Nanobody designs against a Streptomyces condensation domain-containing protein

The binder covers a patch of strands on the target, a condensation domain-containing protein from Streptomyces, along with the end of a helix and nearby loops. The patch mixes hydrophobic side chains with acidic and basic ones.

Target sequence: MVSETPPDDYRLLVPRDWFRIDLCQDRWRPQLKLYADRRAAAHRMPSATRAELWKALRNVTEAGVAKGALEIYLRADTAESAVTPVSLLVSLMATGELPDGGADSLAELLAGRHPAATVTRPEHPAGPAVLVTTAESLDLYVEIPGRRGFLHLSFRIPVSGSTGPMGELCRAIGDSLRWSRT

Starting nanobody: DVQLVESGGGLVHPGGSLRLSCAASGRRFSIFAMGWFRQAPGKDREFVAAIHRLIGRTYYADSVQGRFTISRDNDKNSVYLQMNSLKPEDTAVYYCAALVLPLYPRIEENYNYWGRGTQVTVSS

Computed backbone of the complex, before any changes:
């Protein structure tokens, strides 16, 4: 039997050119609007495209917040082809109905739910992990020490996809995850 | 089933401090977050503060930000609300609540279990 004190928080190394929004604070909507306006200006978006960007970002973020998302990072890039940016959404995931609540059971469940995705069990310094890969997404789940639950890092990588240099960067960000205690 | 017991309420002068405690009993791993809500006479119950059990991330209503601090002690299955710089407007019955699903902790309707409440009165 292993009884371990849960961590107080986690740390990620995310490049400085990603815009961070703390979703635990009420003021996340103005921050998201600031990012959207900056991106629209940087890409010289027509008004219809600006509206599409704002709607997409708001909808994704609201859905994440409703499901307990903690923070979102949005890459500040000037790539010309994607309306929505490369993004990372960090959420807590409870194991609920999983028999043992661990990564092996989660991997099996996710493989069943997503037969077209690649589901793997990578080694991770922060603990047992599951990685779900599609052409344009990476989803890393890492067990939280001392509790049944996972930290979920959801990367969306439109256009360039999960197998190129941006996918390598996203994997490196995920590999940087460490737990912290005060 | 989860049972919640609040304590630490009372009467205090403006500018004073109180520390509320809430002990949870029952199935420990079924709790995702714990929070505090309050209800003043004649008003709707409102969100005060919440903390995730798994990761110590915290949420505060704007009206208490900087004055109240929520904390947890997972070994005792308890949460605490340190209330500083109390104002007459903070007078209310304070309720502890438990959220068992990974849902947004500011929304009252997401909480499954509720304590009976403890009175906090701030007056001269």
């Amino acid at each position: 039997m292993v009884s371990e004190t849960p961590p107080d928080d986690y740390r990620l190394l995310v490049p400085r050119d990603w815009f961070r929004i703390d979703l635990c604070q009420d003021r996340w909507r103005p921050q998201l609007k600031l990012y959207a306006d900056r991106r629209a200006a940087a890409h010289r978006m027509p008004s219809a495209t600006r509206a599409e960007l704002w709607k997409a970002l708001r909808n994704v973020t609201e859905a994440g917040v409703a499901k307990g998302a903690l923070e979102i990072y949005l890459r500040a890039d000037t790539a010309e082809s994607a309306v929505t940016p490369v993004s990372l959404l960090v959420s807590l995931m409870a194991t609920g109905e999983l028999p043992d609540g661990g990564a092996d059971s989660l991997a099996e469940l996710l493989a069943g739910r997503h037969p077209a995705a690649t589901v793997t069990r990578p080694e991770h310094p922060a603990g047992p992990a599951v990685l779900v890969t599609t052409a344009e997404s990476l989803d890393l789940y890492v067990e939280i020490p001392g509790r049944r639950g996972f930290l979920h890092l959801s990367f969306r990588i439109p256009v360039s996809g999960s197998t190129g240099p941006m996918g390598e960067l996203c994997r490196a960000i995920g590999d940087s995850l460490r737990w912290s205690r005060t | 089933d989860v049972q919640l017991v609040e304590s630490g309420g009372g009467l205090v002068h403006p500018g004073g401090s109180l520390r509320l405690s809430c002990a949870a009993s029952g199935r420990r791993f079924s709790i995702f977050a714990m929070g505090w809500f309050r209800q003043a006479p004649g008003k709707d119950r409102e969100f005060v503060a919440a903390i995730h059990r798994l990761i110590g991330r915290t949420y505060y209503a704007d009206s208490v930000q900087g004055r109240f601090t929520i904390s947890r002690d997972n070994d005792k299955n308890s949460v605490y609300l340190q209330m500083n710089s109390l104002k007459p407007e903070d007078t209310a019955v304070y309720y502890c609540a438990a959220l068992v699903l990974p849902l947004y902790p500011r929304i009252e309707e997401n909480y499954n279990y509720w304590g009976r409440g403890t009175q906090v009165t701030v007056s001269s």

Every structure and binding outcome here is a computational prediction, not a measurement. Numbering runs sequentially along each chain and follows no antibody scheme.

At the start, the binder's CDR2 lies across target Asp8 to Tyr10, Leu92 and Ile144. CDR1 reaches target Leu92 and Ala94, and CDR3 meets target Cys24, Asp26, Val65 and Ala66. Each design is built from and compared with the baseline, the best design so far.

1. I55Y replaces binder Ile55, which rests against target Asp9, Tyr10, Leu92 and Trp179. Compared with the baseline, it produces much looser predicted binding. The binder can no longer be placed reliably, possibly because this site has no room for an aromatic ring. Ile55 stays.

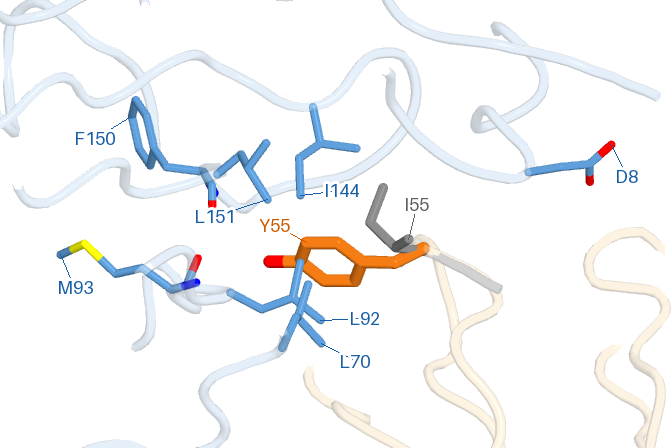
I55Y laid onto the earlier pose near target Asp8, Leu92 and Ile144, with the old side chain gray, the new one orange and target residues blue. Here and below, any dashes link polar atoms that lie close in one sampled model; the text goes by what most predictions agree on, which may be fewer bonds.

2. G56A and P102E replace binder Gly56, whose backbone hydrogen-bonds to that of target Asp8, and binder Pro102, which grazes target Ala66 to Gly68, Leu92 and Ala94. Per the model, binding moves sharply upward. Ala56 keeps the bond and adds packing against Asp8, while Glu102 hydrogen-bonds to the Ala94 backbone. Binder Leu54 also gains contact with target Leu92 and a hydrogen bond to target Arg147. Either replacement could be responsible, and both enter the baseline.

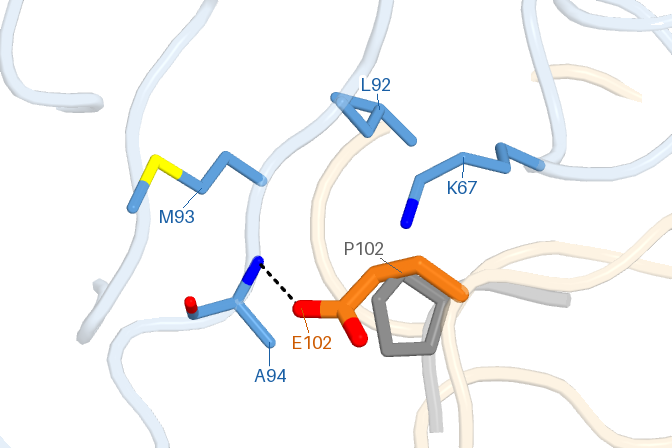
P102E beside target Lys67, Leu92, Met93 and Ala94.

3. F32G and H52Y replace binder Phe32 and His52, which both lean on target Leu92. Following these replacements, the binder is predicted to bind far more weakly, and its position becomes uncertain. Glycine may leave Leu92 uncovered, or tyrosine may crowd it. Neither is kept.

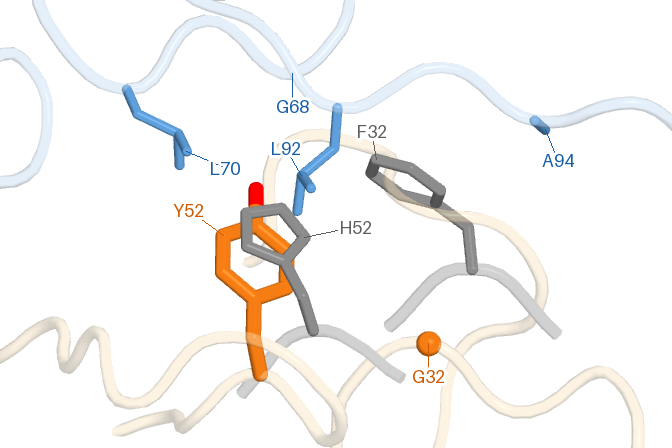
H52Y and F32G near target Gly68, Leu70, Leu92 and Ala94.

4. Y104F removes the hydroxyl of binder Tyr104, a residue that touches target Val65 and shares a backbone hydrogen bond with target Ala66. Once it is introduced, the modelled interaction weakens. Phe104 keeps both contacts and adds packing against Ala66, so the contacts do not explain the loss. The position may prefer a polar group. The baseline stands.

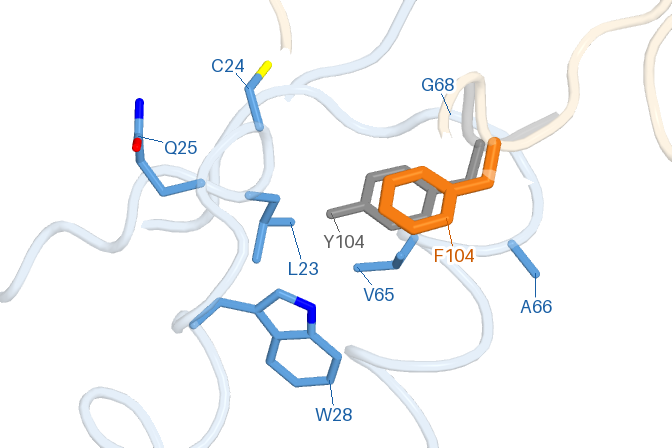
Y104F near target Trp28, Val65 and Ala66.

5. L54V and A56N replace binder Leu54, which lies against target Leu92, Ile144 and Arg147, and binder Ala56, which sits on target Asp8. The pair produces looser predicted binding than the baseline. Val54 retains only Ile144, and Asn56 only its backbone bond. The pose shifts, and binder Glu102 loses target Ala94. Valine's shorter reach is a plausible cause, though asparagine may contribute. Both are dropped.

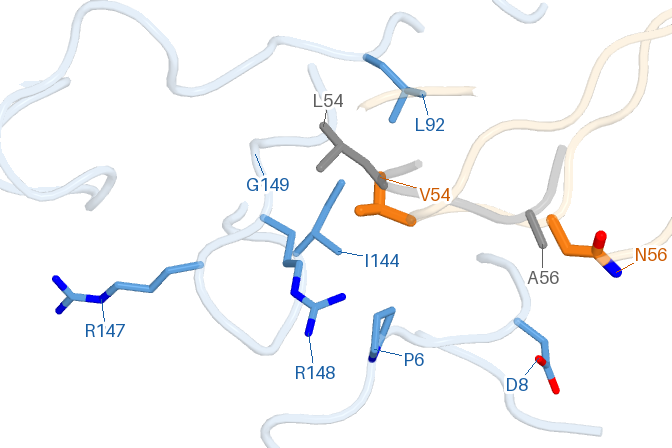
L54V and A56N among target Asp8, Leu92, Ile144 and Arg147.

6. I55L and R57W come together. Binder Ile55 contacts target Asp9, Leu92, Ile144 and Trp179, while binder Arg57 forms a salt bridge with target Asp9, hydrogen-bonds to Tyr10 and touches Leu70. Per the model, binding moves steeply downward, and no dependable arrangement emerges. Tryptophan cannot supply the salt bridge and leucine branches differently, so either may disrupt the fit. The baseline is unchanged.

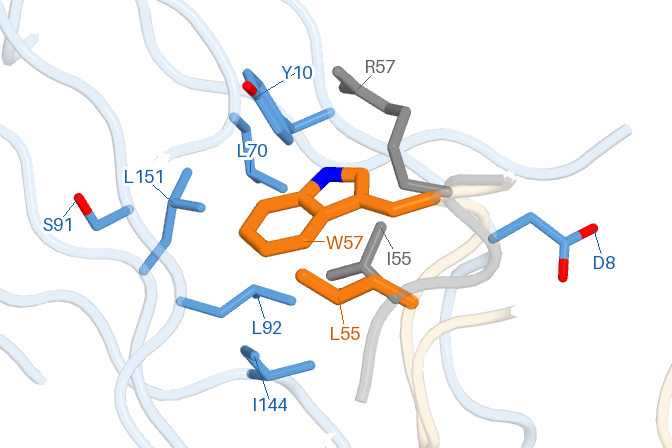
I55L and R57W laid onto the earlier pose near target Asp8, Tyr10, Leu70 and Leu92.

7. Y59R and L103W replace binder Tyr59, which rests on target Cys24, and binder Leu103, which skims target Ala66, Lys67 and Gly68. Following the change, the binder is expected to bind much more weakly. Its placement is too uncertain to show contacts, but lost aromatic packing at 59 or added bulk at 103 could account for this. Neither is carried forward.

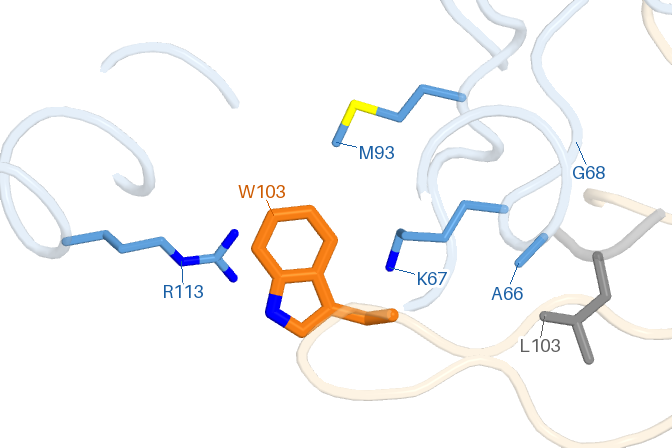
L103W near target Ala66, Lys67, Gly68 and Arg113.

8. R53Y and R106F replace binder Arg53, in marginal contact with target Arg147, and binder Arg106, which hydrogen-bonds to the target's Cys24 backbone and lies along Gln25 and Asp26. Once they are introduced, the predicted interaction weakens. Tyr53 stays marginal. Phe106 covers the same loop without the hydrogen bond, and binder Tyr104 loses its backbone bond to target Ala66. These polar losses are the likelier cause, and both arginines stay.

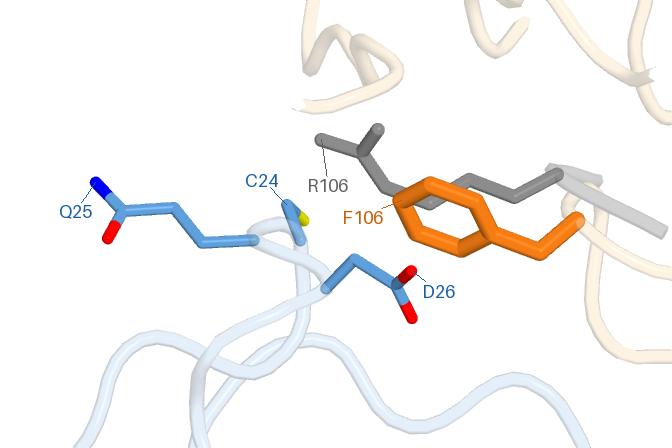
R106F beside target Cys24, Gln25 and Asp26.

9. L103E replaces binder Leu103, which only brushes target Ala66, Lys67 and Gly68. Compared with the baseline, it produces tighter predicted binding. Glu103 is just as peripheral, but binder Phe32, Leu54 and Ile55 gain contacts with target Gly68, Gly149 and Tyr10, respectively. An acid probably suits this edge near Lys67 better than a hydrophobic group does, although no salt bridge appears. This design becomes the baseline.

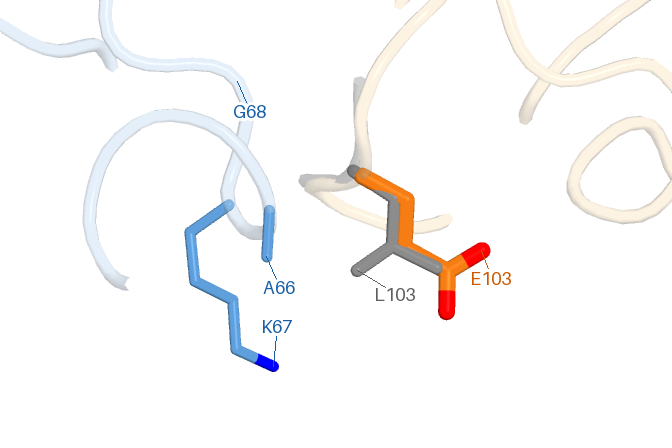
L103E beside target Ala66, Lys67 and Gly68.

10. F29D and Y104D replace binder Phe29, which has no consistent target contact, and binder Tyr104, which meets target Val65 and the Ala66 backbone. Per the model, binding moves upward. Asp29 lies at the fringe of target Arg148, and Asp104 keeps the backbone bond while touching both helix residues. Binder Arg106 gains a salt bridge with target Asp26 and trades its bond to the target's Cys24 backbone for one to Leu23. Better charge matching may explain the gain, but the credit cannot be divided. Both join the baseline.

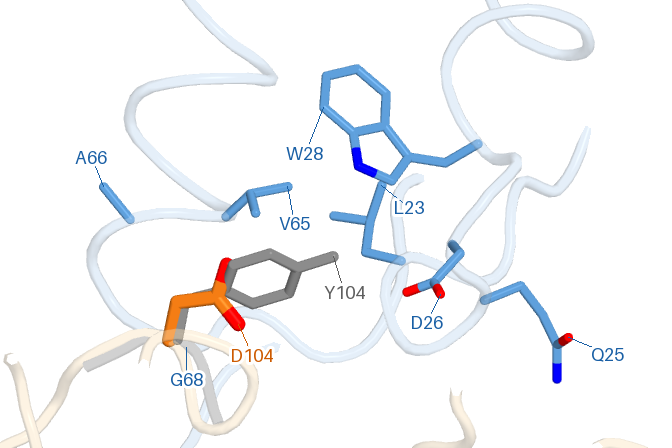
Y104D near target Leu23, Asp26, Val65 and Ala66.

11. D29L and Y59R replace binder Asp29, lightly touching target Arg148, and binder Tyr59, set against target Cys24. Following these replacements, the binder is predicted to bind far more weakly and finds no trustworthy position. Both designs containing Y59R behave this way, but each has a second replacement that could be the cause. The baseline holds.

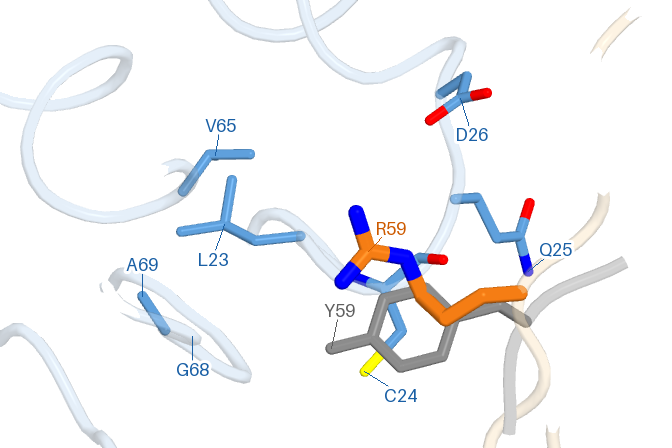
Y59R near target Leu23, Cys24, Gln25 and Asp26.

12. F32R and R106D replace binder Phe32, on target Leu92, and binder Arg106, which bonds to the backbone of target Leu23 and Gln25 and pairs with Asp26. Once they are introduced, the computed interaction weakens greatly, leaving the pose unresolved. Asp106 would likely repel Asp26, and Arg32 would bring charge against a hydrophobic side chain. Neither is retained.

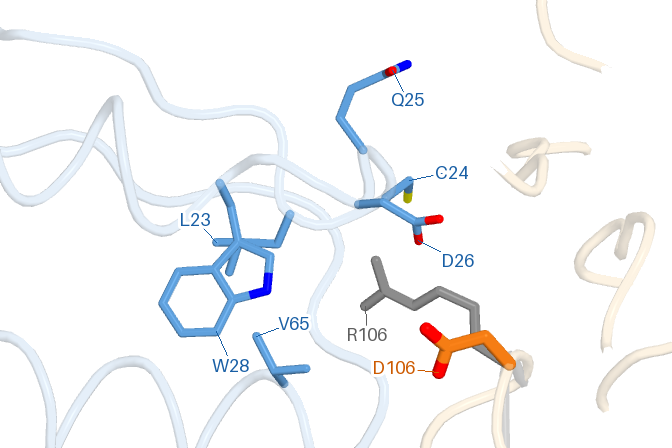
R106D laid onto the earlier pose near target Leu23, Gln25 and Asp26.

13. D29L alone replaces binder Asp29, at the edge of target Arg148. It produces much looser predicted binding than the baseline, with no reliable placement. This replacement is thus enough to account for design 11. Longer-range attraction to Arg148 may matter, but so faint a contact does not explain so large a loss, especially as earlier baselines dock with phenylalanine here. Asp29 stays.

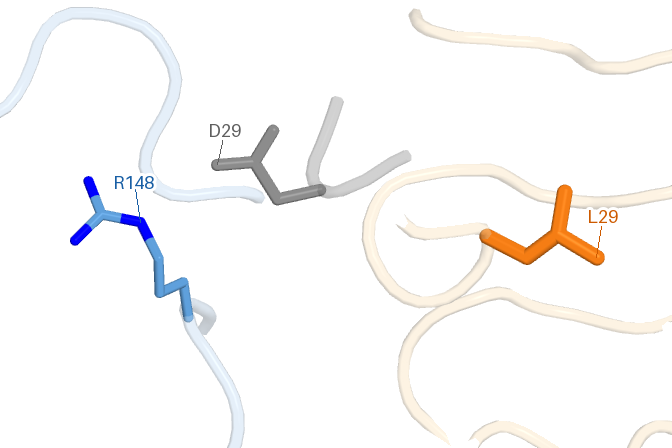
D29L laid onto the earlier pose near target Arg148.

14. R53L and E102P replace binder Arg53, which grazes target Arg147 and Arg148, and binder Glu102, which touches target Met93 and hydrogen-bonds to the Ala94 backbone. Per the model, binding moves far downward. Leu53 makes little contact, and Pro102 lies against target Leu92 to Ala94 without the hydrogen bond. Binder Ile55 and Ala56 also lose packing against target Asp8. Together with design 2, this suggests that glutamate matters at 102, though neither design isolates it. Both replacements are dropped.

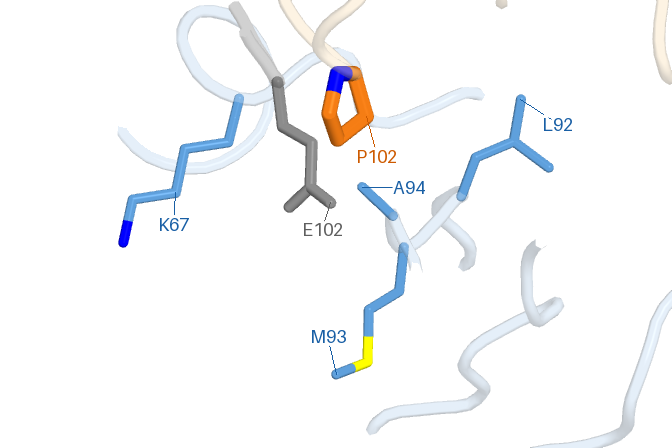
E102P beside target Lys67, Leu92, Met93 and Ala94.

15. A56S adds a hydroxyl to binder Ala56, which touches target Asp8 and shares a backbone bond with it. Following this replacement, the binder is predicted to bind about as strongly as before. Ser56 keeps those contacts and adds a hydrogen bond to Asp8, which perhaps only repays the cost of displacing water. The baseline keeps alanine.

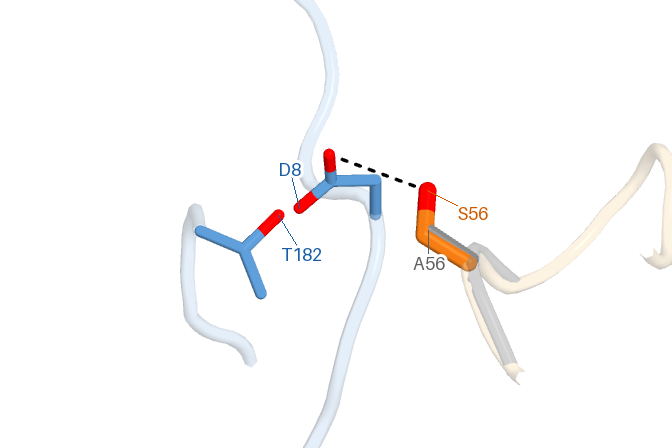
A56S near target Asp8 and Thr182.

16. L54E and D104F replace binder Leu54, nestled among target Leu92, Ile144, Arg147 and Gly149, and binder Asp104, on target Val65 and Ala66. Once they are introduced, the modelled interaction weakens sharply. Glu54 retains only Leu92, and Phe104 only Val65, losing the backbone bond to Ala66. A charge probably fits poorly in the largely hydrophobic site at 54, and design 4 also argues against phenylalanine at 104. The baseline remains.

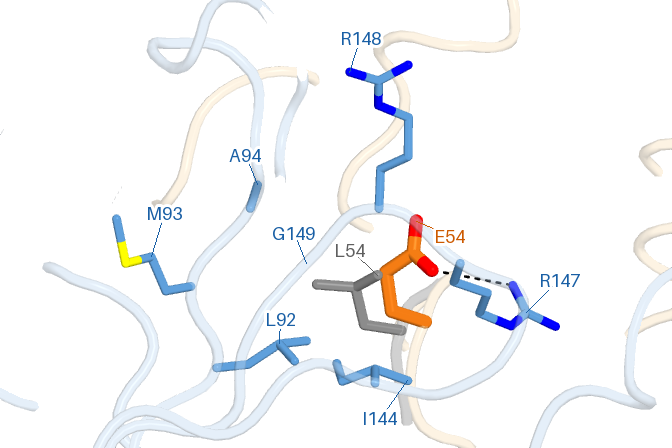
L54E among target Leu92, Ile144, Arg147 and Gly149.

17. F32I and E102D replace binder Phe32, against target Leu92, and binder Glu102, at target Met93 and the Ala94 backbone. The pair produces far looser predicted binding than the baseline. Ile32 touches Ala94 instead of Leu92, while Asp102 keeps the hydrogen bond. Binder Leu54, Ile55 and Arg57 lose target Gly149, Asp8 and Leu70, respectively. Either the missing ring or the shorter acid may unsettle CDR2. Neither is kept.

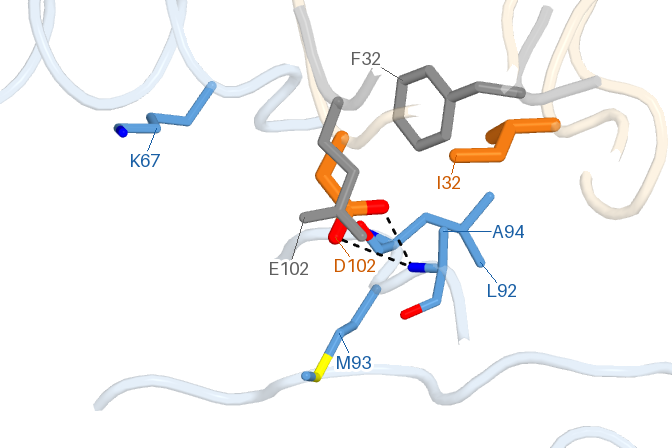
E102D and F32I near target Leu92, Met93 and Ala94.

18. R106A replaces binder Arg106, which hydrogen-bonds to the backbone of target Leu23 and Gln25 and forms a salt bridge with Asp26. Per the model, binding moves strongly downward. Ala106 makes no lasting contact, and binder Leu54 loses target Gly149. This lone replacement suggests that holding the loop takes arginine's reach and polar tip, in line with designs 8 and 12. Arg106 stays.

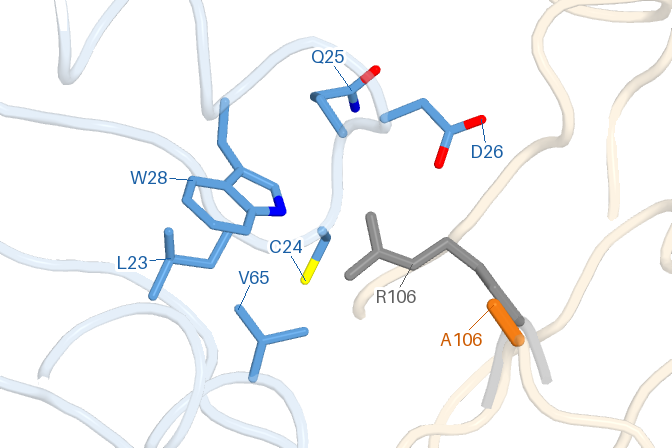
R106A near target Leu23, Cys24, Gln25 and Asp26.

The best overall is design 10, which carries F29D, G56A, P102E, L103E and Y104D. Its interface is modelled with confidence, and its predicted binding is far better than that of the starting nanobody.

Final sequence: DVQLVESGGGLVHPGGSLRLSCAASGRRDSIFAMGWFRQAPGKDREFVAAIHRLIARTYYADSVQGRFTISRDNDKNSVYLQMNSLKPEDTAVYYCAALVLEEDPRIEENYNYWGRGTQVTVSS

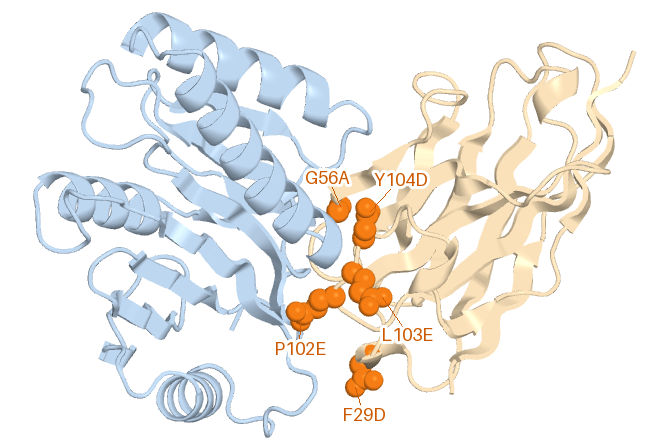
The whole final complex, with the target pale blue, the binder pale orange and side chains that differ from the start as orange spheres.

The predictions favor a hydrophobic center over target Leu92 and Ile144, formed by binder Phe32, His52, Leu54 and Ile55. Polar anchors surround it: binder Arg57 at target Asp9 and Tyr10, a small alanine or serine at binder position 56 beside target Asp8, binder Glu102 at the target's Ala94 backbone, and binder Arg106 on the target loop from Leu23 to Asp26. Acids are also favored at binder positions 29 and 103, near target Arg148 and Lys67, and Asp104 accompanies a gain at the helix end.

The predictions disfavor tyrosine at binder position 55, leucine at 29, phenylalanine at 104 and alanine at 106, each tested alone. Paired replacements add less certain warnings against removing the binder's rings at 32 and 59, shortening or charging Leu54, and replacing His52, Arg57 or Glu102.